# Shaping an antibody Fv against a RelE/ParE family toxin

The starting design is an antibody Fv that sits against a largely helical surface of its target, a RelE/ParE family toxin from a type II toxin-antitoxin system of Alphaproteobacteria. Every structure and every effect on binding described here comes from computation, not experiment.

Target sequence: MSYRLSDRAAIELLELLQESIGRFGVHQAARYRASMERAFVLLAENPRIARGRDELVSRARAYRHQAHMIVYREEGDGILIIRLPHARSDWLNDPD

Starting design: VH: EVQLQQSGAELVKPGASVKLSCTASGFTFLYNITHWVKQRPEQGLEWIGRIISLLDVIKYDPKFQGKATITADTSSNSAYLQLSSLTSEDTAVYYCSRDASRRAMDYWGQGTLVTVSA VL: DIQMTQSPSSLSASLGGKVTITCKASQDITKELAWYQHKPGKGPRLLIHYKDKPAPGIPSRFSGSGSGRDYSFSISNLEPEDIATYYCLQYQNGSTFGGGTKLEIK

Backbone model:
Amino acid sequence: MSYRLSDRAAIELLELLQESIGRFGVHQAARYRASMERAFVLLAENPRIARGRDELVSRARAYRHQAHMIVYREEGDGILIIRLPHARSDWLNDPD
Amino acid sequence: EVQLQQSGAELVKPGASVKLSCTASGFTFLYNITHWVKQRPEQGLEWIGRIISLLDVIKYDPKFQGKATITADTSSNSAYLQLSSLTSEDTAVYYCSRDASRRAMDYWGQGTLVTVSA
Amino acid sequence: DIQMTQSPSSLSASLGGKVTITCKASQDITKELAWYQHKPGKGPRLLIHYKDKPAPGIPSRFSGSGSGRDYSFSISNLEPEDIATYYCLQYQNGSTFGGGTKLEIK
Repeated sequence: MSYRLSDRAAIELLELLQESIGRFGVHQAARYRASMERAFVLLAENPRIARGRDELVSRARAYRHQAHMIVYREEGDGILIIRLPHARSDWLNDPD
Repeated sequence: EVQLQQSGAELVKPGASVKLSCTASGFTFLYNITHWVKQRPEQGLEWIGRIISLLDVIKYDPKFQGKATITADTSSNSAYLQLSSLTSEDTAVYYCSRDASRRAMDYWGQGTLVTVSA
Repeated sequence: DIQMTQSPSSLSASLGGKVTITCKASQDITKELAWYQHKPGKGPRLLIHYKDKPAPGIPSRFSGSGSGRDYSFSISNLEPEDIATYYCLQYQNGSTFGGGTKLEIK
């Protein structure tokens, strides 16, 4: 019932928070971070809430959280967060 | 203004350990990456590793595995480099630097000289 | 692990001239290649990131180019303050500096 982030997802989290600081300030960035972390917990507790996607590398799922997608897969009794792309980007064609 | 203030010079004996500090101001330390870099005059720059403070996630260059330990304390906006089992090969200037994740190391501390002498 | 082979290790050039430094990577790099200037007693200075993008405040006489495994960095209109050691850095997978190029002005 836990989550962890891949190296790429960890970097993408930092990028989206820096963008949020630049656009909306530190307080909005902190609120978005908190909501994103709550989504990670929800997915860790309910890994199958999003459908599996045949176009993703094995067992990956994608869940929309506001402006971003949380791309993840089951790992043990929790999840691995693989990617955090912008929801409107061409993230399906970006190599992991 | 962005600043990285490093701890003072160290004179240490072979076999000992040393812990260097790097304190950040003027940016959101928690949402940035801190890197450590070794500089020997005749050997150039060598990347030691980095820490993602938000997640406490650390990556090392393989040649520093077991030599270096990188940590951070977000309450003091500080990152640390510990060097163990010191030898003359560890005599160098050590830099910390900031990386805003989409840019290379763009801000650097002033460097800390470590001298390992019997 | 991506290794970076930088050449030449040293070079000498005249004021107002141009120099070119190269780095070869052991694996393809997409965009994460940077160039640094390092002077004694100071921390390194970022000149170019994303292979060809100048950092803020960097004069246009500093430039980068390349793709795949082969990258170049040039300084035109050499000035006395350009006396330094220059390094490439890949930051696609961890980070790796090239061996450095010591530039002298004759």

Residues are numbered sequentially along each chain, not by an antibody scheme. The heavy-chain loops make the main contacts. In CDR-H1, Tyr31 lies against target Leu17, Ile21 and Arg33 and forms a backbone hydrogen bond to target Gln18, while Ile33 meets target Leu14. In CDR-H2, Ile52, Leu54 and Leu55 together cover target Ala10, Leu13, Leu14 and Arg33. Salt bridges join heavy-chain Lys59 to target Asp7 and heavy-chain Arg102, in CDR-H3, to target Glu15.

## 1. Heavy-chain N32Y, L55F and A100R

Together, N32Y, L55F and A100R are predicted to improve binding. Where heavy-chain Leu55 reaches only target Ala10, the larger Phe55 spreads over a hydrophobic patch of target Leu5, Leu13, Leu14 and Leu17, and neighbouring contacts rearrange. Heavy-chain Tyr32 makes no lasting contact, and Arg100 only grazes target Gln18. The ring is the most visible change, but no single substitution can take the credit. All three are carried forward.

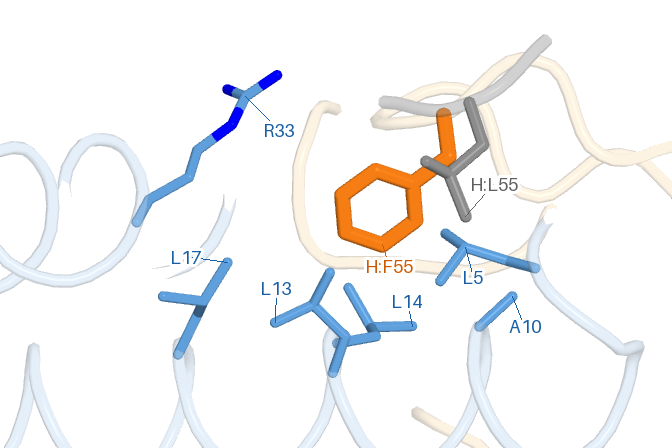
Heavy-chain L55F, with the old side chain gray, the new one orange, and target residues including Leu5, Leu13, Leu14 and Leu17 blue. These views use one predicted model apiece and draw its polar contacts as dashes; the text counts only contacts that most of the models share.

## 2. Heavy-chain R50S, R100L and S101R

With R50S, R100L and S101R, computed binding goes down sharply. Heavy-chain Arg101 replaces serine's hydrogen bond to target Glu15 with a salt bridge, and Leu100 rests against target Gln18. In CDR-H2, however, Ser50 loses arginine's faint contacts with target Asp7 and Ile11, and Ile52 and Val57 leave target Ala10. Losses in one loop may outweigh gains in the other, and the variant is dropped.

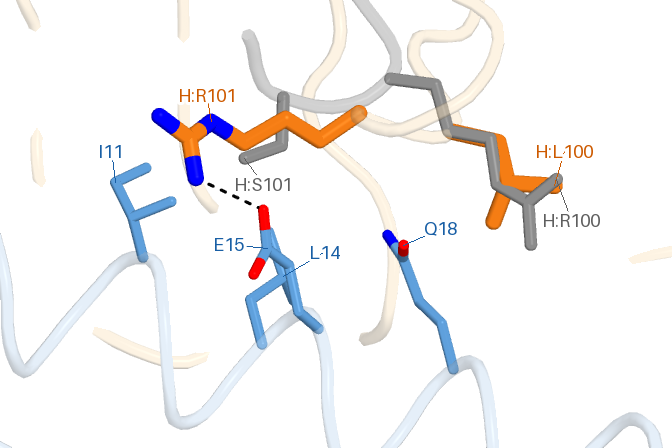
Heavy-chain S101R and R100L beside target Ile11, Leu14, Glu15 and Gln18.

## 3. Heavy-chain Y31H

Y31H ranks about level with the best design so far. Heavy-chain His31 gives up tyrosine's packing against target Ile21 but keeps the hydrogen bond to target Gln18, which runs through the backbone. The smaller ring appears adequate but offers no advantage, so tyrosine stays.

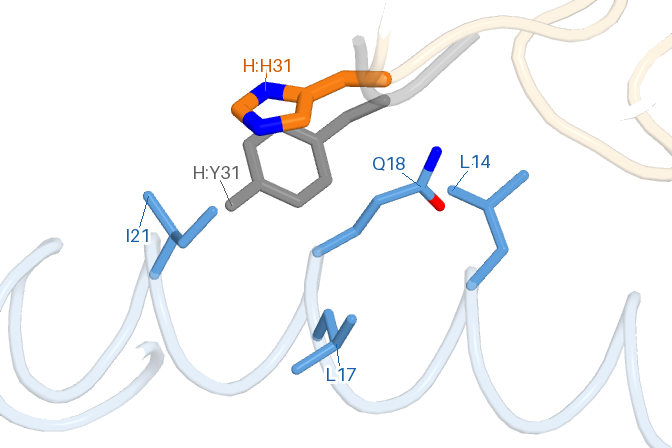
Heavy-chain Y31H near target Leu17, Gln18 and Ile21.

## 4. Heavy-chain L54I

L54I brings a predicted gain. Both leucine and isoleucine at this CDR-H2 position lie against target Arg33, so the contacts do not explain the difference. Isoleucine branches closer to the backbone and may fit the nonpolar stretch of that arginine more snugly. This variant becomes the best design so far.

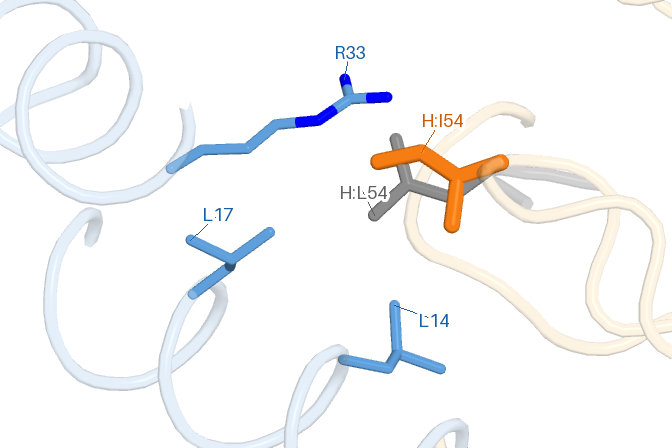
Heavy-chain L54I with target Leu14, Leu17 and Arg33.

## 5. Heavy-chain I33V, S101R and R102H

Combining I33V, S101R and R102H is predicted to destabilize the complex greatly. Heavy-chain Val33, one carbon smaller than isoleucine, hardly reaches target Leu14. The salt bridge to target Glu15 passes from heavy-chain position 102 to Arg101, while heavy-chain Arg100 loses its backbone hydrogen bond to target Gln18. Thinner packing and a displaced CDR-H3 could both contribute. None of these substitutions is kept.

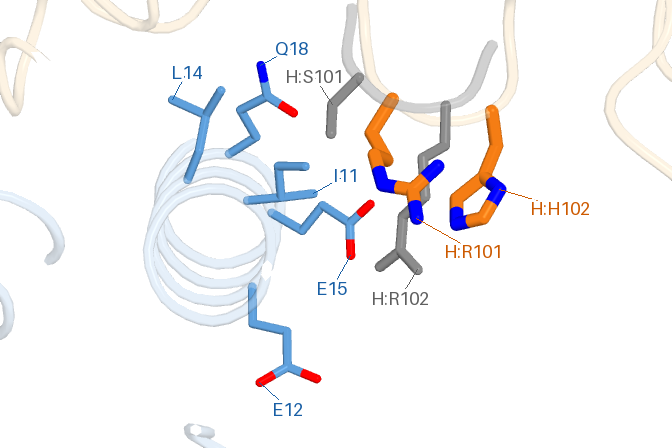
Heavy-chain S101R and R102H facing target Ile11, Glu15 and Gln18.

## 6. Heavy-chain I54F

The I54F variant ranks far lower. Heavy-chain Phe54 still meets target Arg33 and adds target Leu17, but in CDR-H3, Arg100 loses its backbone bond to target Gln18 and Arg102 leaves target Ile11. The bulky ring may shift how the whole Fv sits, so that a local contact costs others farther away. Isoleucine is retained.

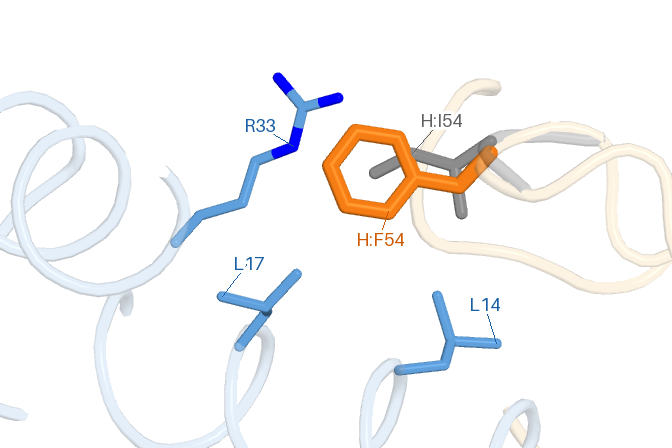
Heavy-chain I54F beside target Leu14, Leu17 and Arg33.

## 7. Heavy-chain R102H

On its own, R102H leaves computed binding essentially unchanged. Heavy-chain His102 stays against target Ile11 but loses the salt bridge to target Glu15, which pairs with heavy-chain Arg100 and Arg103 instead. This suggests that neighbouring positive charges in the loop can cover for one another. The substitution is not adopted.

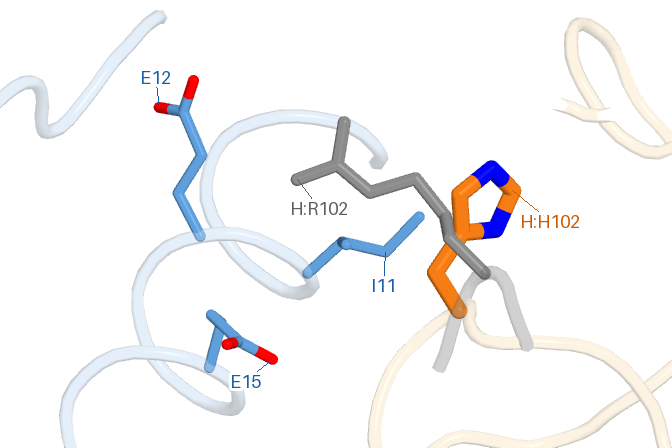
Heavy-chain R102H with target Ile11, Glu12 and Glu15.

## 8. Heavy-chain I52A, S101M and R102V

A large predicted loss follows I52A, S101M and R102V. The variant cannot be placed reliably on the target, so its contacts are unknown. The substitutions shorten heavy-chain Ile52, which covers target Ala10 and Ile11, and remove both side chains that bond to target Glu15. Weakening two anchors at once is a plausible cause, and the variant is set aside.

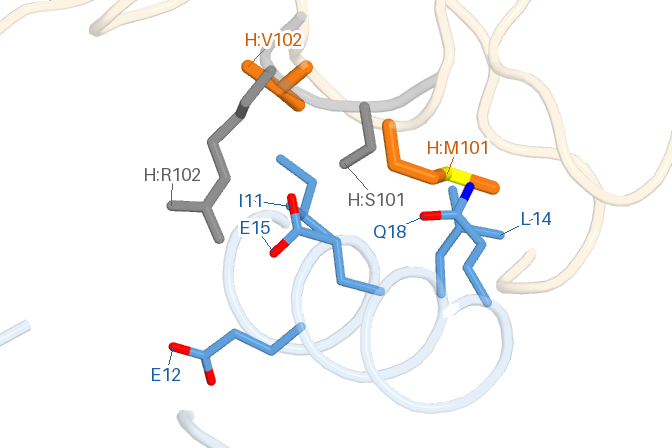
Heavy-chain S101M and R102V, laid onto the earlier design's pose, near target Ile11, Leu14 and Glu15.

## 9. Heavy-chain S53I and S101V, light-chain N93S

Heavy-chain S53I and S101V with light-chain N93S make no appreciable difference to the ranking. Heavy-chain Val101 cannot form serine's hydrogen bond to target Glu15, but it extends nonpolar contact to target Ile11 and Leu14, perhaps an even trade. The other two positions have no stable contact before or after. The best design so far stands.

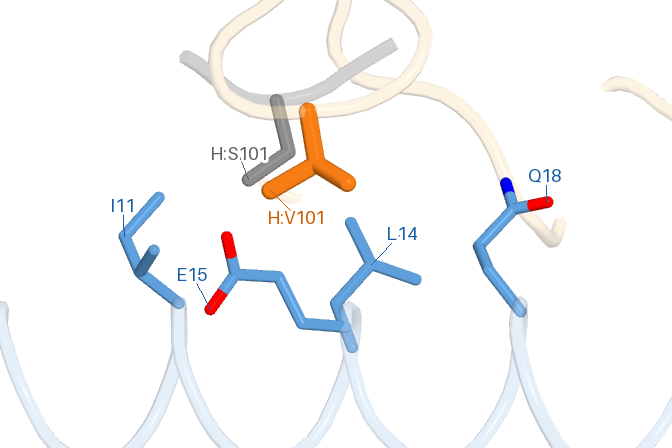
Heavy-chain S101V among target Ile11, Leu14, Glu15 and Gln18.

## 10. Heavy-chain I54T

I54T is predicted to impair binding. Heavy-chain Thr54 only brushes target Leu14 and Arg33, and the backbone bond from heavy-chain Arg100 to target Gln18 disappears. Threonine branches as isoleucine does but is smaller and polar, which suggests that branching is not enough without nonpolar bulk. Isoleucine stays.

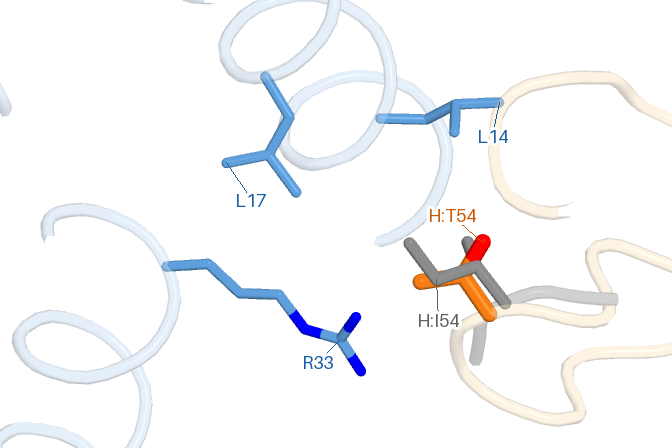
Heavy-chain I54T near target Leu14, Leu17 and Arg33.

## 11. Heavy-chain Y31S

Computed binding goes down with Y31S. Heavy-chain Ser31 keeps the backbone bond to target Gln18 and loses contact with target Ile21. Histidine does the same in variant 3 without penalty, so that contact alone cannot explain the result. A ring may shield this spot or support the loop in a way serine cannot. Tyrosine is kept.

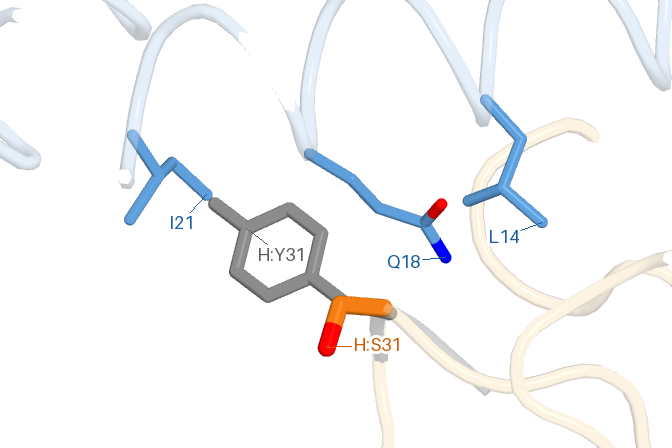
Heavy-chain Y31S with target Leu14, Gln18 and Ile21.

## 12. Heavy-chain S101V and R102K, light-chain K31N

Heavy-chain S101V and R102K plus light-chain K31N give neither a predicted gain nor a loss. Heavy-chain Val101 again exchanges a hydrogen bond for broader packing, here on target Ile11, Leu14, Glu15 and Gln18. Heavy-chain Lys102 leaves target Ile11 but, still positive, preserves the salt bridge to target Glu15. Light-chain position 31 has no lasting contact either way. The exchanges seem to balance, and none is carried forward.

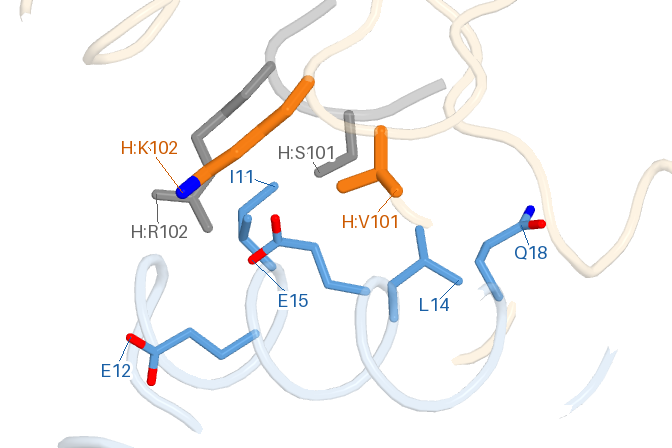
Heavy-chain S101V and R102K beside target Ile11, Leu14, Glu15 and Gln18.

## 13. Heavy-chain R50K, I52F and F55Q

The variant with R50K, I52F and F55Q ranks much lower. In the best design so far, heavy-chain Arg50 forms a salt bridge with target Asp7, which the shorter lysine fails to keep. Polar heavy-chain Gln55 only skims the hydrophobic patch, and Phe52 meets target Leu14 in place of Ile11. Some contacts appear elsewhere, but heavy-chain Ser101 lets go of target Glu15. The pattern suggests a shifted interface, with no one substitution clearly responsible. All three are discarded.

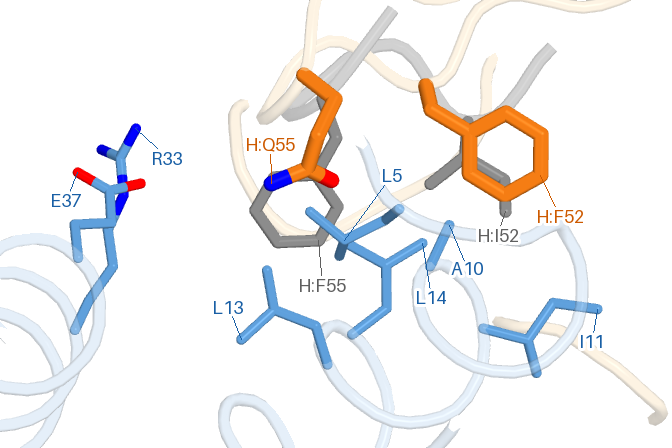
Heavy-chain F55Q and I52F with target Leu5, Ala10, Ile11, Leu13 and Leu14.

## 14. Heavy-chain Y31H, R100T and R102K

Y31H, R100T and R102K together are predicted to impair binding severely. Heavy-chain His31 holds tyrosine's contacts, but Thr100 loses the backbone bond to target Gln18, and Lys102 engages neither target Ile11 nor Glu15. Since Y31H and R102K are each tolerated in other variants, suspicion falls on R100T or on the combination, which removes two CDR-H3 arginines. The variant is not kept.

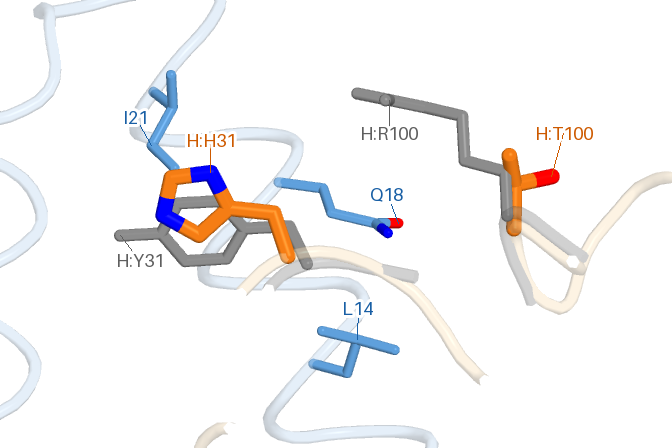
Heavy-chain Y31H and R100T near target Leu14, Gln18 and Ile21.

## 15. Heavy-chain F55V

With F55V, computed binding holds about steady. Heavy-chain Val55 keeps target Leu5 and Ala10 but no longer reaches target Leu13, Leu14 or Leu17, while heavy-chain Val57 picks up target Asp7. A small hydrophobic side chain apparently suffices, a further reason not to credit the ring alone for variant 1. Phenylalanine remains in place.

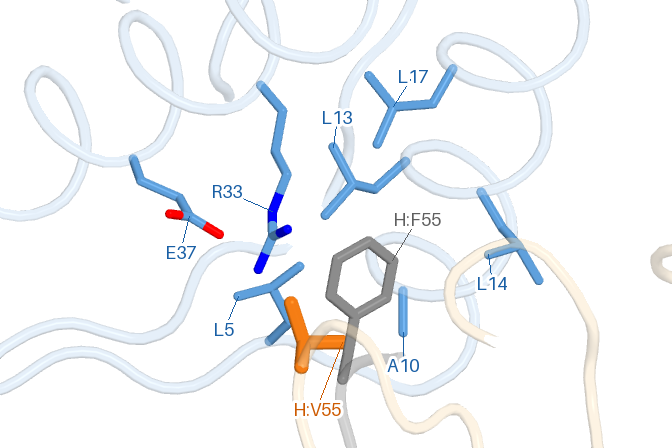
Heavy-chain F55V facing target Leu5, Ala10, Leu13, Leu14 and Leu17.

## 16. Heavy-chain R100I

R100I is predicted to destabilize the complex. Heavy-chain Ile100 retains the backbone hydrogen bond to target Gln18, so direct contacts leave the loss unexplained. Arginine may help through longer-range attraction to acidic residues such as target Glu15, or may suit the loop's shape better. It is retained.

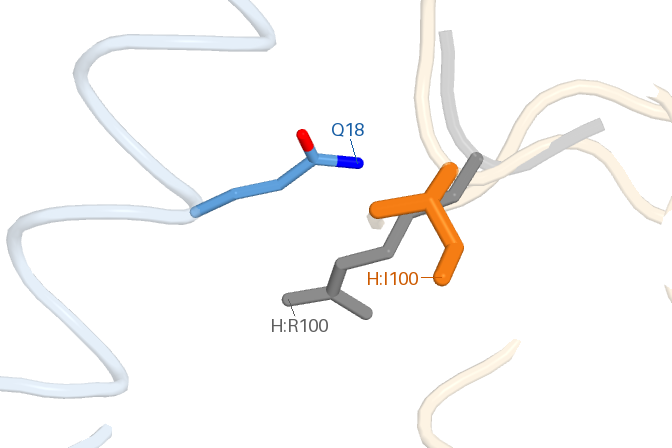
Heavy-chain R100I beside target Gln18.

## 17. Heavy-chain R50K, F55R and R102L

R50K, F55R and R102L produce a large predicted loss. No dependable pose emerges, so any explanation rests on the old contacts. The substitutions replace the arginines paired with target Asp7 and Glu15 and put a charge where heavy-chain Phe55 meets the target's leucines. Any of these could be costly, and the variant is dropped.

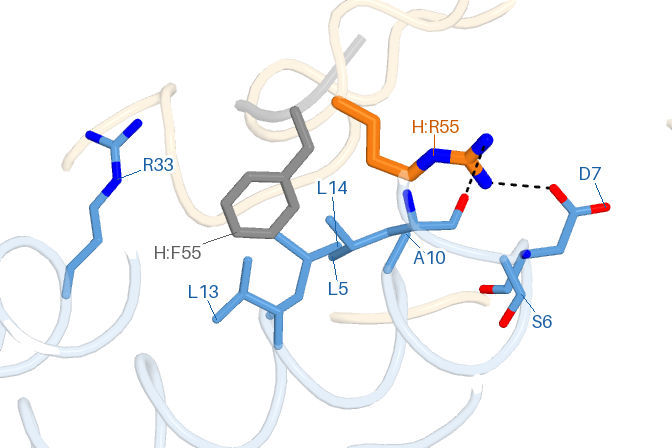
Heavy-chain F55R with target Leu5, Asp7, Ala10, Leu13 and Leu14.

## The final design and what the target wants

The best design overall is variant 4, carrying heavy-chain N32Y, L54I, L55F and A100R. It ranks far higher than the starting design, and its interface is predicted with moderate confidence.

Final design: VH: EVQLQQSGAELVKPGASVKLSCTASGFTFLYYITHWVKQRPEQGLEWIGRIISIFDVIKYDPKFQGKATITADTSSNSAYLQLSSLTSEDTAVYYCSRDRSRRAMDYWGQGTLVTVSA VL: DIQMTQSPSSLSASLGGKVTITCKASQDITKELAWYQHKPGKGPRLLIHYKDKPAPGIPSRFSGSGSGRDYSFSISNLEPEDIATYYCLQYQNGSTFGGGTKLEIK

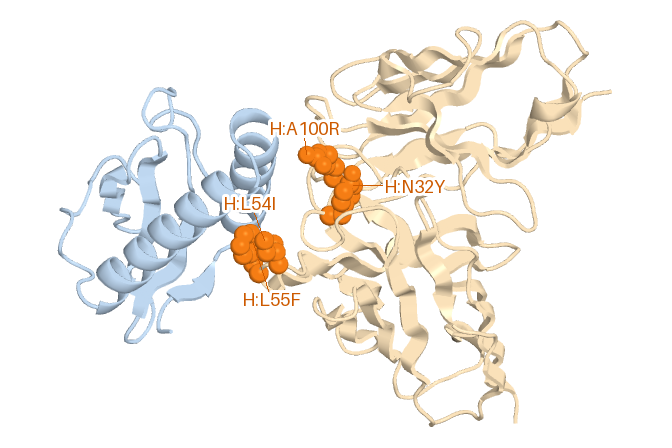
The whole final complex, with the target pale blue, the binder pale orange and side chains that differ from the start as orange spheres.

The predictions favor nonpolar cover over target Leu5, Ala10, Ile11, Leu13, Leu14 and Leu17, supplied by heavy-chain Ile33, Ile52, Phe55 and Val57. Heavy-chain position 55 accepts valine as well as phenylalanine. Position 54, against target Arg33, is more selective: isoleucine ranks above leucine and threonine, and far above phenylalanine. Heavy-chain position 31, near target Ile21, does better with a tyrosine or histidine ring than with serine.

Around this patch, the favored design pairs heavy-chain Arg50 with target Asp7, offers heavy-chain Ser101 and Arg102 to target Glu15, and makes backbone hydrogen bonds from heavy-chain positions 31 and 100 to target Gln18. Within CDR-H3, arginine is preferred at 100, valine is tolerated at 101, and histidine or lysine can serve at 102 in some settings.

The predictions argue against a bulky ring or a small polar residue at heavy-chain position 54, serine at 31 and isoleucine at 100. They also disfavor variants that replace heavy-chain Ile33, Arg50 or Ile52, make position 55 polar or charged, or put a long side chain at 101, although those changes appear only in combinations and their separate costs remain unknown.